# Fitting a helical minibinder to a uracil DNA glycosylase superfamily protein

How does a small protein grip a surface where an exposed aromatic ring lies among lysine, arginine and glutamate side chains? Covering nonpolar atoms is generally favorable, but taking water away from a charge has a cost. That is the problem posed by a mostly helical site on this target, a uracil DNA glycosylase superfamily protein from Alphaproteobacteria.

Target sequence: MFSLDRSLLPAANQFLADLDTQWRAATGLNNRADYSINYSPICPCPLMVLGLNPGGSADNFKLVDVAAGGSEYIEGYGPTSQNIGRLLQLTLGVSSPEGIRTVQGSNVIWRRSPNMQSLGIRVPVAAKETAPHLARLISYIGPRAILFGGKAAYDAFLGAHKARVVTQGETILGPNGSSQAVYFGHSALSLPYLSGNVEAFIVLHPSKGLRDPAVNRLKFHFARLFTA

Starting minibinder, 77 residues: SLSIVDKAVALYVVAKKYVSSDELVQIYEDFIVKYNLAKTEEERNKAFDDLAEDVKAFFRKNGVSTKVVDDFVEKHQ

The two are predicted to dock like this:
């Protein structure tokens, strides 16, 4: 479904190099261990995945070689990347991992931290710092849909990107309590830097497992959006 | 063999090639609700049977032969 045309790698790698240079110039971050931009080759693709921020510490993370065509969702080492990869293969109904290779993964915040407390910057501020650079990535990819790994990522995105909710779709909430999880969310967004609306889907953070109601809805919506 | 949800999605992909509309999308959204509320495999199978009948009714309304749906159901039993 979203397999890589390797002839696109030179353009993808040039775009990444330019984007990385601008990001480092704007932030002063010079160590590649301190941030992550992307998790797969930067090629146009109808589907993107956004988390809140890259996890792990500089001492204990490992990334695939995206410039050579690697995807964290296929060859990735971490449980979060592997869970996203399983979700994508399952919900897109692909027979091979190659069917997800160009699904772009990024985060609303590019700064790496083991947890939110150690980020050292308030989430809205960090998301706003990242937003012009992520908007440039999103504009290049041209997604019809963005899958958010958690409500926190979605909320941070809406605020930082000045997204307007055009249509509010189905929402499935977890059990009531002091904090209520969003098991599945669906909306249509207008973004200042895209000409058409983009469909947004919310699932639980991948570390919290896959929920059958969300998986079943994504299977249908992805068939609706991505099959002829 | 495919799971019930996977059969339903495969039938959607087939059906949208003949007639694609918001009504077909609504038929499938209603199926997903029924499926997720079901507590037994019998209820899940009933939800699929109801879906197949709703798609056939939708095809008849649009002047399309229902044989495609019947053949699909038989193939994936």
């Amino acid at each position: 479904m979203f397999s890589l045309d390797r002839s696109l790698l030179p353009a993808a790698n040039q775009f990444l190099a330019d984007l990385d240079t601008q990001w480092r110039a704007a932030t002063g971050l010079n160590n590649r261990a301190d941030y992550s931009i992307n998790y797969s080759p930067i090629c146009p693709c109808p589907l993107m995945v956004l988390g809140l921020n890259p996890g792990g510490s500089a001492d204990n993370f490992k990334l695939v070689d995206v410039a050579a065509g690697g995807s964290e969702y296929i060859e990735g080492y971490g449980p979060t990347s592997q869970n996203i990869g399983r979700l994508l293969q399952l919900t897109l109904g692909v027979s091979s991992p190659e069917g997800i290779r160009t699904v772009q993964g990024s985060n609303v915040i590019w700064r790496r931290s083991p947890n939110m407390q150690s980020l050292g910057i308030r989430v809205p501020v960090a998301a706003k710092e990242t937003a012009p650079h992520l908007a440039r990535l999103i504009s290049y990819i041209g997604p019809r849909a963005i899958l958010f790994g958690g409500k926190a990522a979605y909320d941070a995105f809406l605020g930082a990107h000045k997204a307007r909710v055009v249509t509010q779709g189905e929402t499935i909430l977890g059990p009531n309590g002091s904090s209520q999880a969003v098991y599945f969310g669906h909306s249509a967004l207008s973004l200042p830097y895209l000409s058409g609306n983009v469909e947004a889907f919310i699932v639980l953070h991948p570390s919290k497992g896959l929920r059958d109601p969300a998986v079943n809805r994504l299977k249908f919506h992805f068939a609706r959006l991505f099959t002829a | 063999s495919l799971s019930i949800v996977d059969k339903a999605v495969a039938l959607y992909v087939v059906a949208k090639k003949y007639v694609s509309s918001d009504e077909l999308v609504q038929i499938y959204e209603d199926f997903i609700v029924k499926y997720n509320l079901a507590k037994t495999e019998e209820e899940r199978n009933k939800a699929f049977d109801d879906l197949a009948e709703d798609v056939k009714a939708f095809f008849r309304k649009n002047g399309v032969s229902t044989k495609v749906v019947d053949d699909f159901v038989e193939k994936h039993q």

Every structure and every effect on binding described here comes from computation, with nothing measured in a laboratory.

The binder meets the target with its first two helices. Each design is made from, and compared with, the working design, meaning the best one so far. Substitutions always refer to the binder.

## K16T

Lys16, on the binder's first helix, hydrogen-bonds to the backbone of target Arg224 and Thr227. What happens with threonine in its place?

Predicted affinity is far lower, and the model cannot place the binder reliably. Threonine is probably too short to reach those backbone groups, so Lys16 stays.

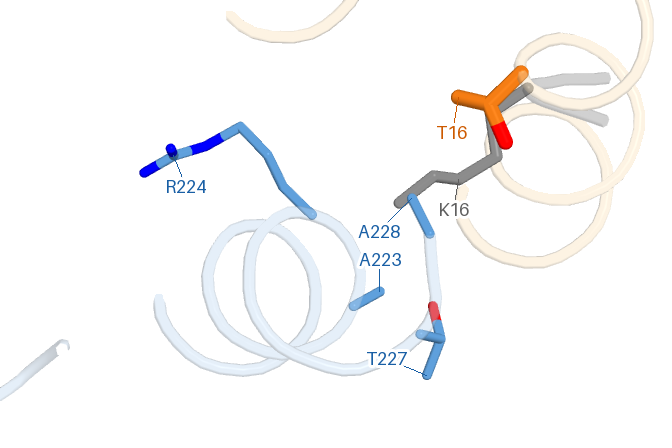
K16T, with the old side chain in gray, the new one in orange, and target Ala223, Arg224, Thr227 and Ala228 in blue. Dashes in these pictures mark polar contacts in a single prediction; the text goes by what most predictions agree on, which may be fewer bonds.

## V13T

Binder Val13, also on the first helix, rests against target Thr227. How does the similarly shaped threonine compare?

This design is less likely to bind, by the model, and is set aside. Thr13 only grazes target Ala223 and Thr227, suggesting that trading a methyl for a hydroxyl weakens a small nonpolar contact.

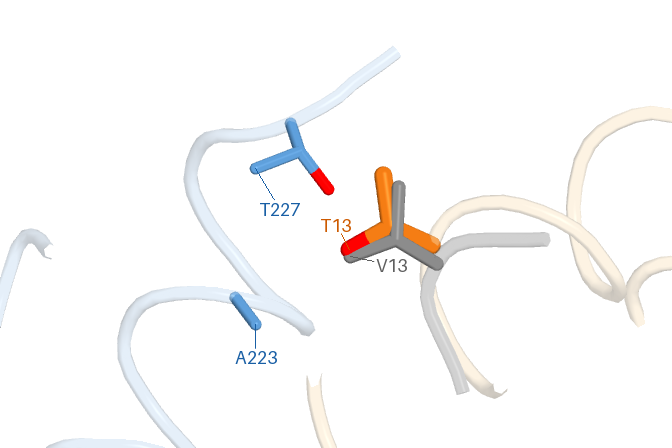
V13T beside target Ala223 and Thr227.

## V25F and N36I

On the binder's second helix, Val25 contacts target Phe220 and Arg224, while Asn36 touches target Pro213 and hydrogen-bonds to Asn216. What do phenylalanine at 25 and isoleucine at 36 do?

The pair is expected to reduce affinity sharply and is dropped. No dependable complex emerges. Crowding by the ring or loss of the hydrogen bond could be responsible.

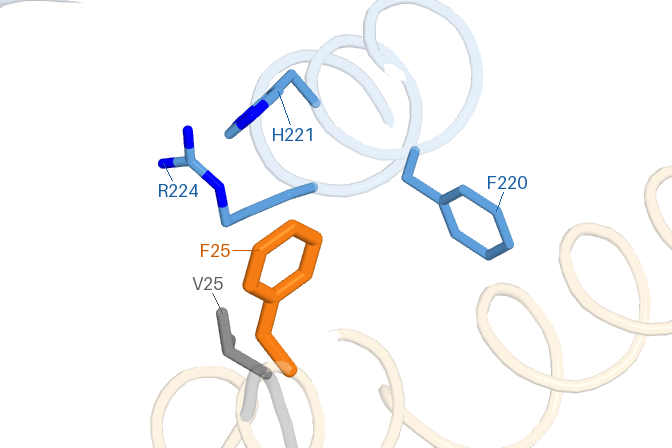
V25F near target Phe220, His221 and Arg224.

## K16D

Binder Lys16 offers a positive amino group to the backbone of target Arg224 and Thr227. What if it becomes aspartate?

By the model, the design is much less likely to bind, and its placement is uncertain. Short, negative aspartate cannot donate hydrogen bonds to backbone oxygens, which may explain the loss. Lysine remains.

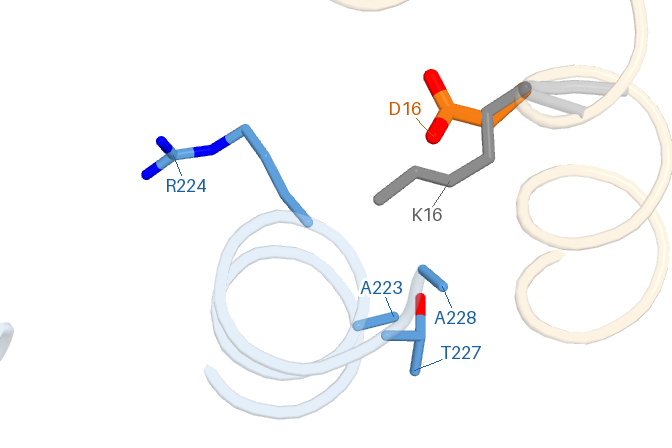
K16D overlaid on the earlier pose, with target Ala223, Arg224, Thr227 and Ala228.

## E29P

Glu29, in the binder's second helix, only brushes target Phe220 and His221. How does proline fare here?

Predicted affinity is much lower, with no trustworthy binding arrangement, so Glu29 stays. Proline lacks the backbone NH that a helix uses for hydrogen bonding, and it probably distorts this stretch of the binder.

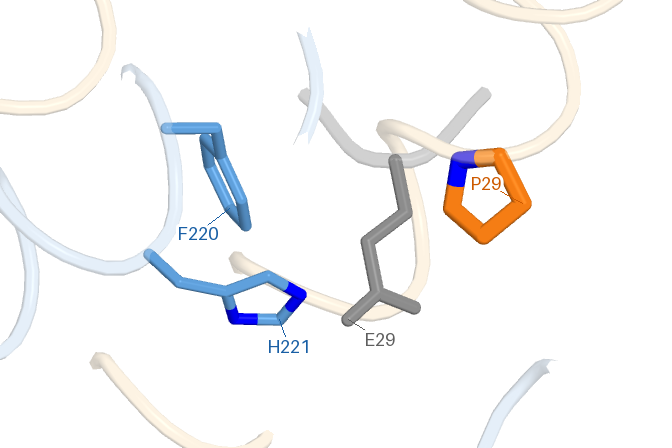
E29P next to target Phe220 and His221.

## S20N

Ser20 lies in a binder loop and has no consistent contact with the target. What follows from changing it to asparagine?

The substitution is expected to enhance affinity and enters the working design. Asn20 has no consistent target partner either, so its contacts do not explain the gain.

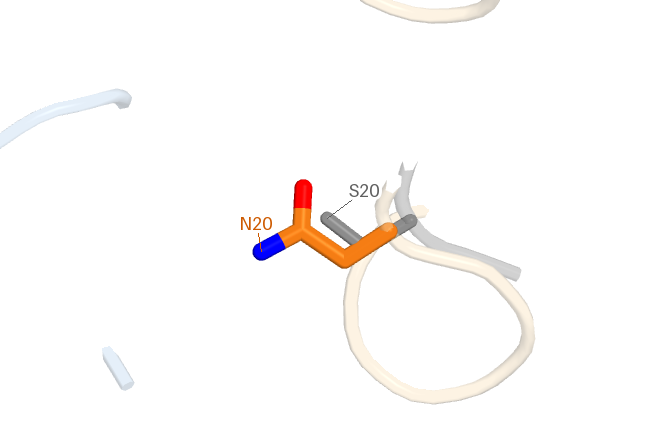
S20N, with no target residue near enough to be drawn.

## Y12M and I32V

Tyr12, on the binder's first helix, lies against target Phe220, Ala223 and Arg224. Ile32, on the second, meets target Arg217 and Phe220. What results from methionine at 12 and valine at 32?

This design is far less likely to bind, by the model, and is discarded. It finds no well-defined position on the target. Both side chains shrink, plausibly loosening the packing around Phe220, though their effects cannot be separated.

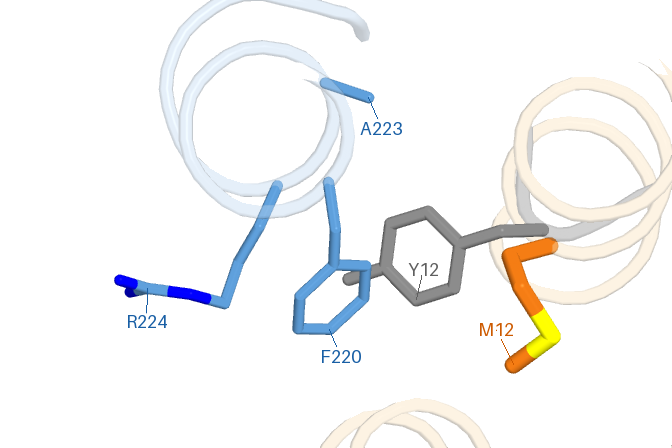
Y12M overlaid on the earlier pose, with target Phe220, Ala223 and Arg224.

## K16Q and K17T

Binder Lys16 now hydrogen-bonds to the backbone of target Ala223, Arg224 and Thr227, and to the Thr227 side chain. Its neighbor Lys17 skims target Ala228. What if they become glutamine and threonine, respectively?

Predicted affinity is far lower and the docking is unreliable, so both lysines stay. Losing Lys16 is the likelier cause, given the single substitutions there, although K17T may contribute.

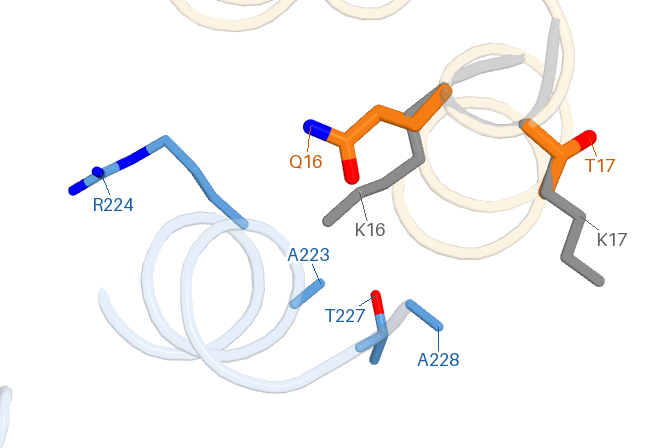
K16Q and K17T overlaid on the earlier pose, with target Ala223, Arg224, Thr227 and Ala228.

## K16R and E29D

Binder Lys16 bonds to target Ala223, Arg224 and Thr227, while binder Glu29 lightly touches target Phe220 and His221. How do arginine and aspartate, which preserve the respective charges, compare?

Together they are expected to reduce affinity greatly, and neither is kept. The model settles on no convincing complex. Arginine's broad, flat tip may not fit where lysine's does, or aspartate may weaken the second helix.

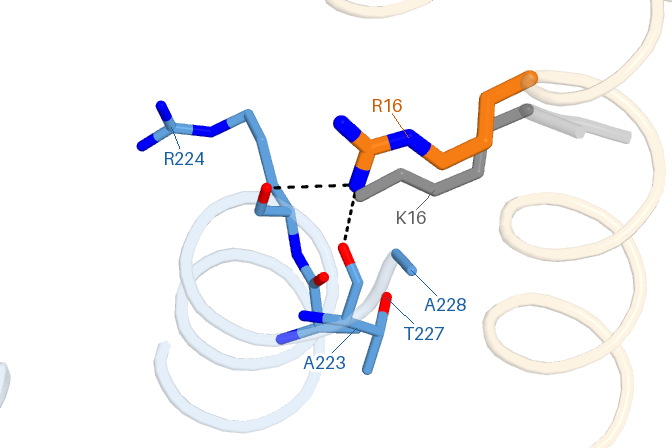
K16R beside target Ala223, Arg224, Thr227 and Ala228.

## I32F

Binder Ile32 sits against target Arg217 and Phe220. What does the larger, aromatic phenylalanine do there?

Predicted affinity is far higher, and I32F is carried forward. Phe32 contacts target Asn216 as well as Arg217 and Phe220. Elsewhere, binder Val9 gains contact with target Phe220, and binder Glu29 comes near the like-charged target Glu170. The ring probably fills space that isoleucine leaves open, tightening the nonpolar cluster.

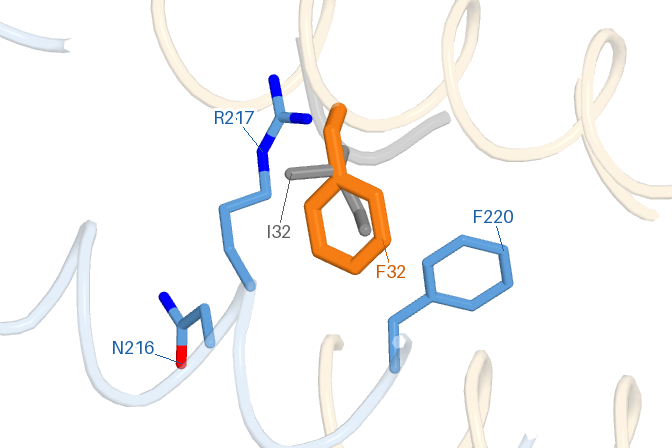
I32F among target Asn216, Arg217 and Phe220.

## Y12R

Binder Tyr12 spans target Phe220, Ala223 and Arg224. What is the effect of arginine here?

By the model, this design is much less likely to bind, so Tyr12 stays. No credible placement is found. The substitution removes a broad packing surface and brings positive charge toward Arg224, either of which could hurt.

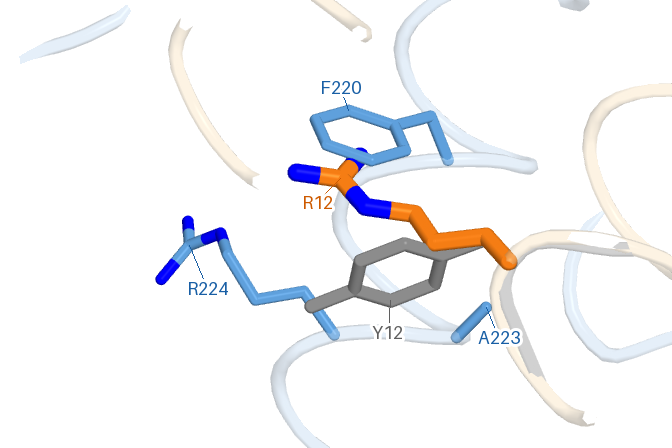
Y12R overlaid on the earlier pose, with target Phe220, Ala223 and Arg224.

## H76N

His76, on the binder's fourth helix, makes no lasting target contact. What happens when it becomes asparagine?

Predicted affinity is about the same, and the working design keeps histidine. Asn76 also lacks a regular target partner, consistent with a position outside the interface.

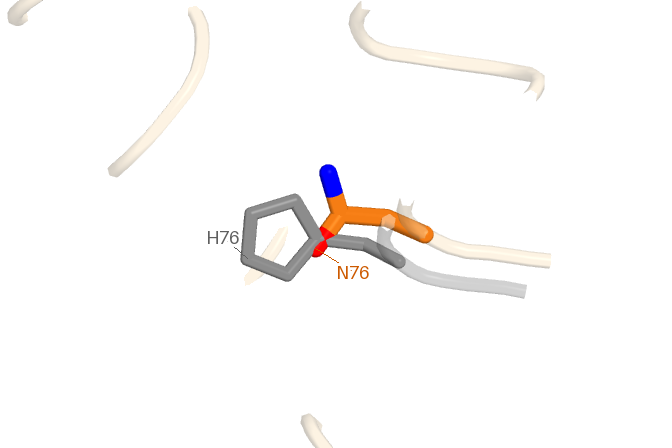
H76N, with no target residue close enough to show.

## E29N and N36R

Binder Glu29 forms a salt bridge with target Arg217 but lies near the negative Glu170. Binder Asn36 now only grazes target Ile172 and Arg217. What do asparagine at 29 and arginine at 36 bring?

This design is more likely to bind, by the model, and becomes the working design. Asn29 hydrogen-bonds to target Arg217, while Arg36 forms a salt bridge with target Glu170 and lies against Ile172 and Pro213. Replacing repulsion near Glu170 with attraction may help, as may the added packing, but neither substitution can be credited alone.

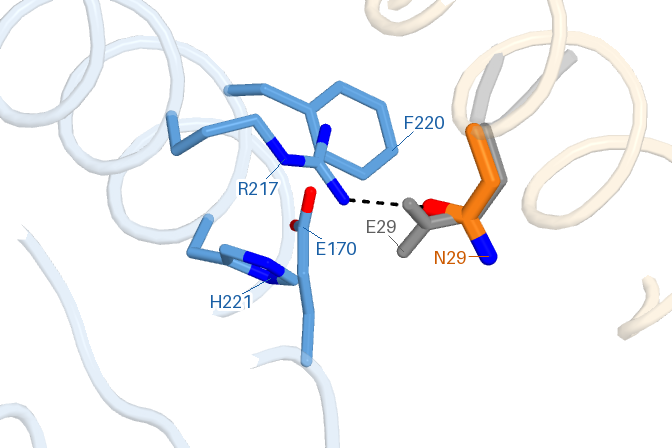
E29N with target Glu170, Arg217, Phe220 and His221.

## D6Q and Y28I

Asp6, on the binder's first helix, forms a salt bridge with target Lys219. Tyr28, on the second, leans on target Phe220. How does a design with glutamine at 6 and isoleucine at 28 fare?

Its predicted affinity is much lower, and it is set aside. The binding geometry is unresolved. Loss of the charge pair, the aromatic contact or both could account for this.

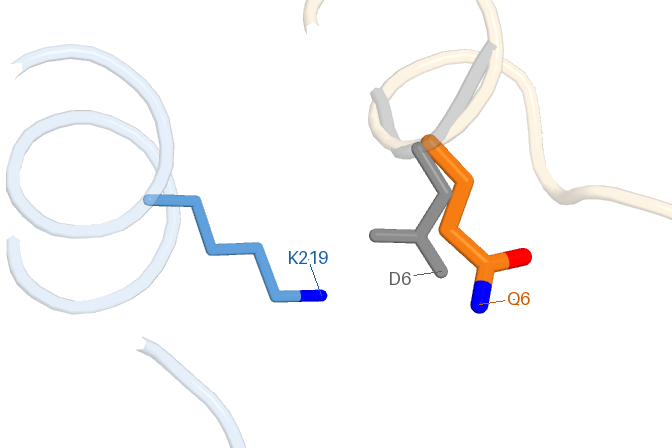
D6Q overlaid on the earlier pose, with target Lys219.

## V9E

Val9, on the binder's first helix, nestles against target Lys219 and Phe220. What if glutamate takes its place?

The substitution is expected to reduce affinity severely, and Val9 stays. The model gives no reliable complex. Although Lys219 offers an opposite charge, burying a carboxylate beside Phe220 probably costs more than pairing could repay.

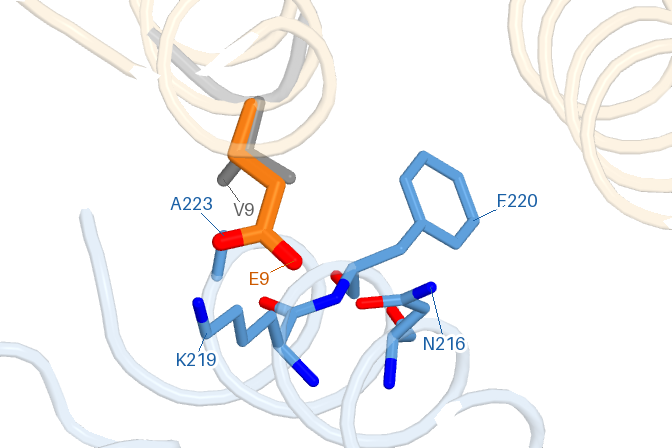
V9E overlaid on the earlier pose, with target Asn216, Lys219, Phe220 and Ala223.

## V25Q

Binder Val25 touches target Phe220 and Arg224. How does the longer, polar glutamine compare?

Predicted affinity is essentially unchanged, and valine is retained. Gln25 keeps the contact with Arg224 but loses the one with Phe220. This suggests a peripheral position with room for a flexible polar side chain.

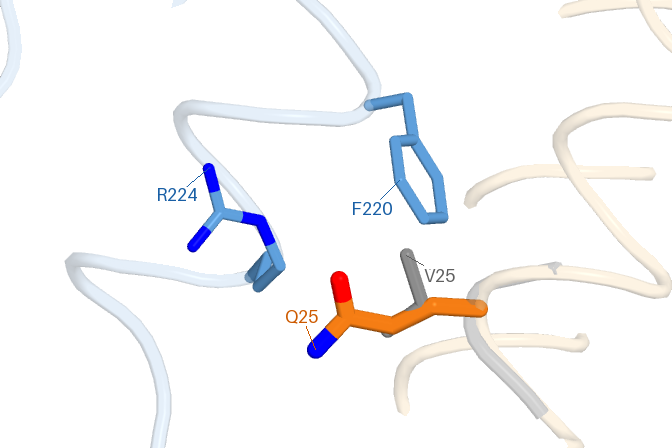
V25Q beside target Phe220 and Arg224.

## V9I and N29I

Binder Val9 contacts target Lys219 and Phe220, and binder Asn29 hydrogen-bonds to target Arg217. What happens with isoleucine at both positions?

The design is far less likely to bind, by the model, and is dropped. It docks differently, with Ile9 against target Arg224 and Ile29 against target Asn216 and Lys219. Extra bulk at 9 or lost polarity at 29 may disfavor the earlier arrangement.

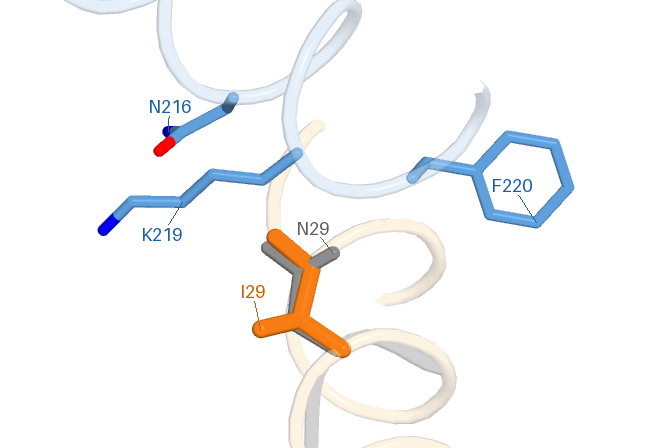
N29I with the old binder overlaid on the new pose, near target Asn216, Lys219 and Phe220.

## N29E and R36E

Binder Asn29 bonds to target Arg217, while binder Arg36 pairs with target Glu170 and touches Ile172 and Pro213. What does glutamate at both positions do?

Predicted affinity stays about level, and the working design is unchanged. Glu29 again lies near target Glu170, and binder Val25 loses contact with target Arg224. Glu36, however, touches target Pro213, hydrogen-bonds to Asn216 and forms a salt bridge with Arg217. These contacts may offset the losses, since position 36 can reach a partner of either charge.

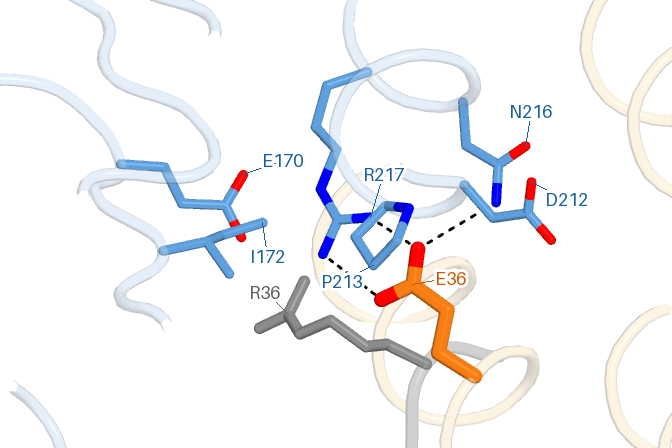
R36E with target Glu170, Ile172, Asp212, Pro213, Asn216 and Arg217.

## S20N, E29N, I32F and N36R together

The best design overall carries these four substitutions. Its predicted affinity is far higher than that of the starting binder, and its interface is modelled with confidence.

Final sequence: SLSIVDKAVALYVVAKKYVNSDELVQIYNDFFVKYRLAKTEEERNKAFDDLAEDVKAFFRKNGVSTKVVDDFVEKHQ

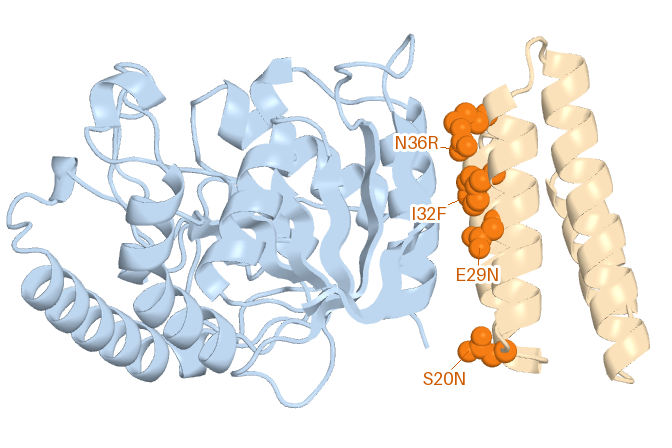
The whole final complex, with the target in pale blue, the binder in pale orange and the side chains that differ from the start as orange spheres.

## What this target wants from a binder

The predictions favor a nonpolar cluster around target Phe220, built from a compact Val9 and aromatic rings at binder positions 12, 28 and 32. Single substitutions support Val9, Tyr12 and Phe32, whereas Tyr28 is tested only in a pair. Nearby, valine is preferred to threonine at 13, and position 25 accepts valine or glutamine.

Around that cluster, the model favors well-matched polar groups. Binder Lys16 reaches the target backbone at Ala223, Arg224 and Thr227, and every design that replaces it has far lower predicted affinity. Binder Asp6 pairs with target Lys219, though its contribution is not isolated. Asn29 with Arg36 suits the region around target Arg217 and Glu170, and glutamate at both positions does about as well. Asn20 is favored in the binder's loop for reasons its contacts do not reveal.

The predictions argue against putting glutamate at 9 or arginine at 12, shortening the side chain at 16, or introducing proline within the second helix.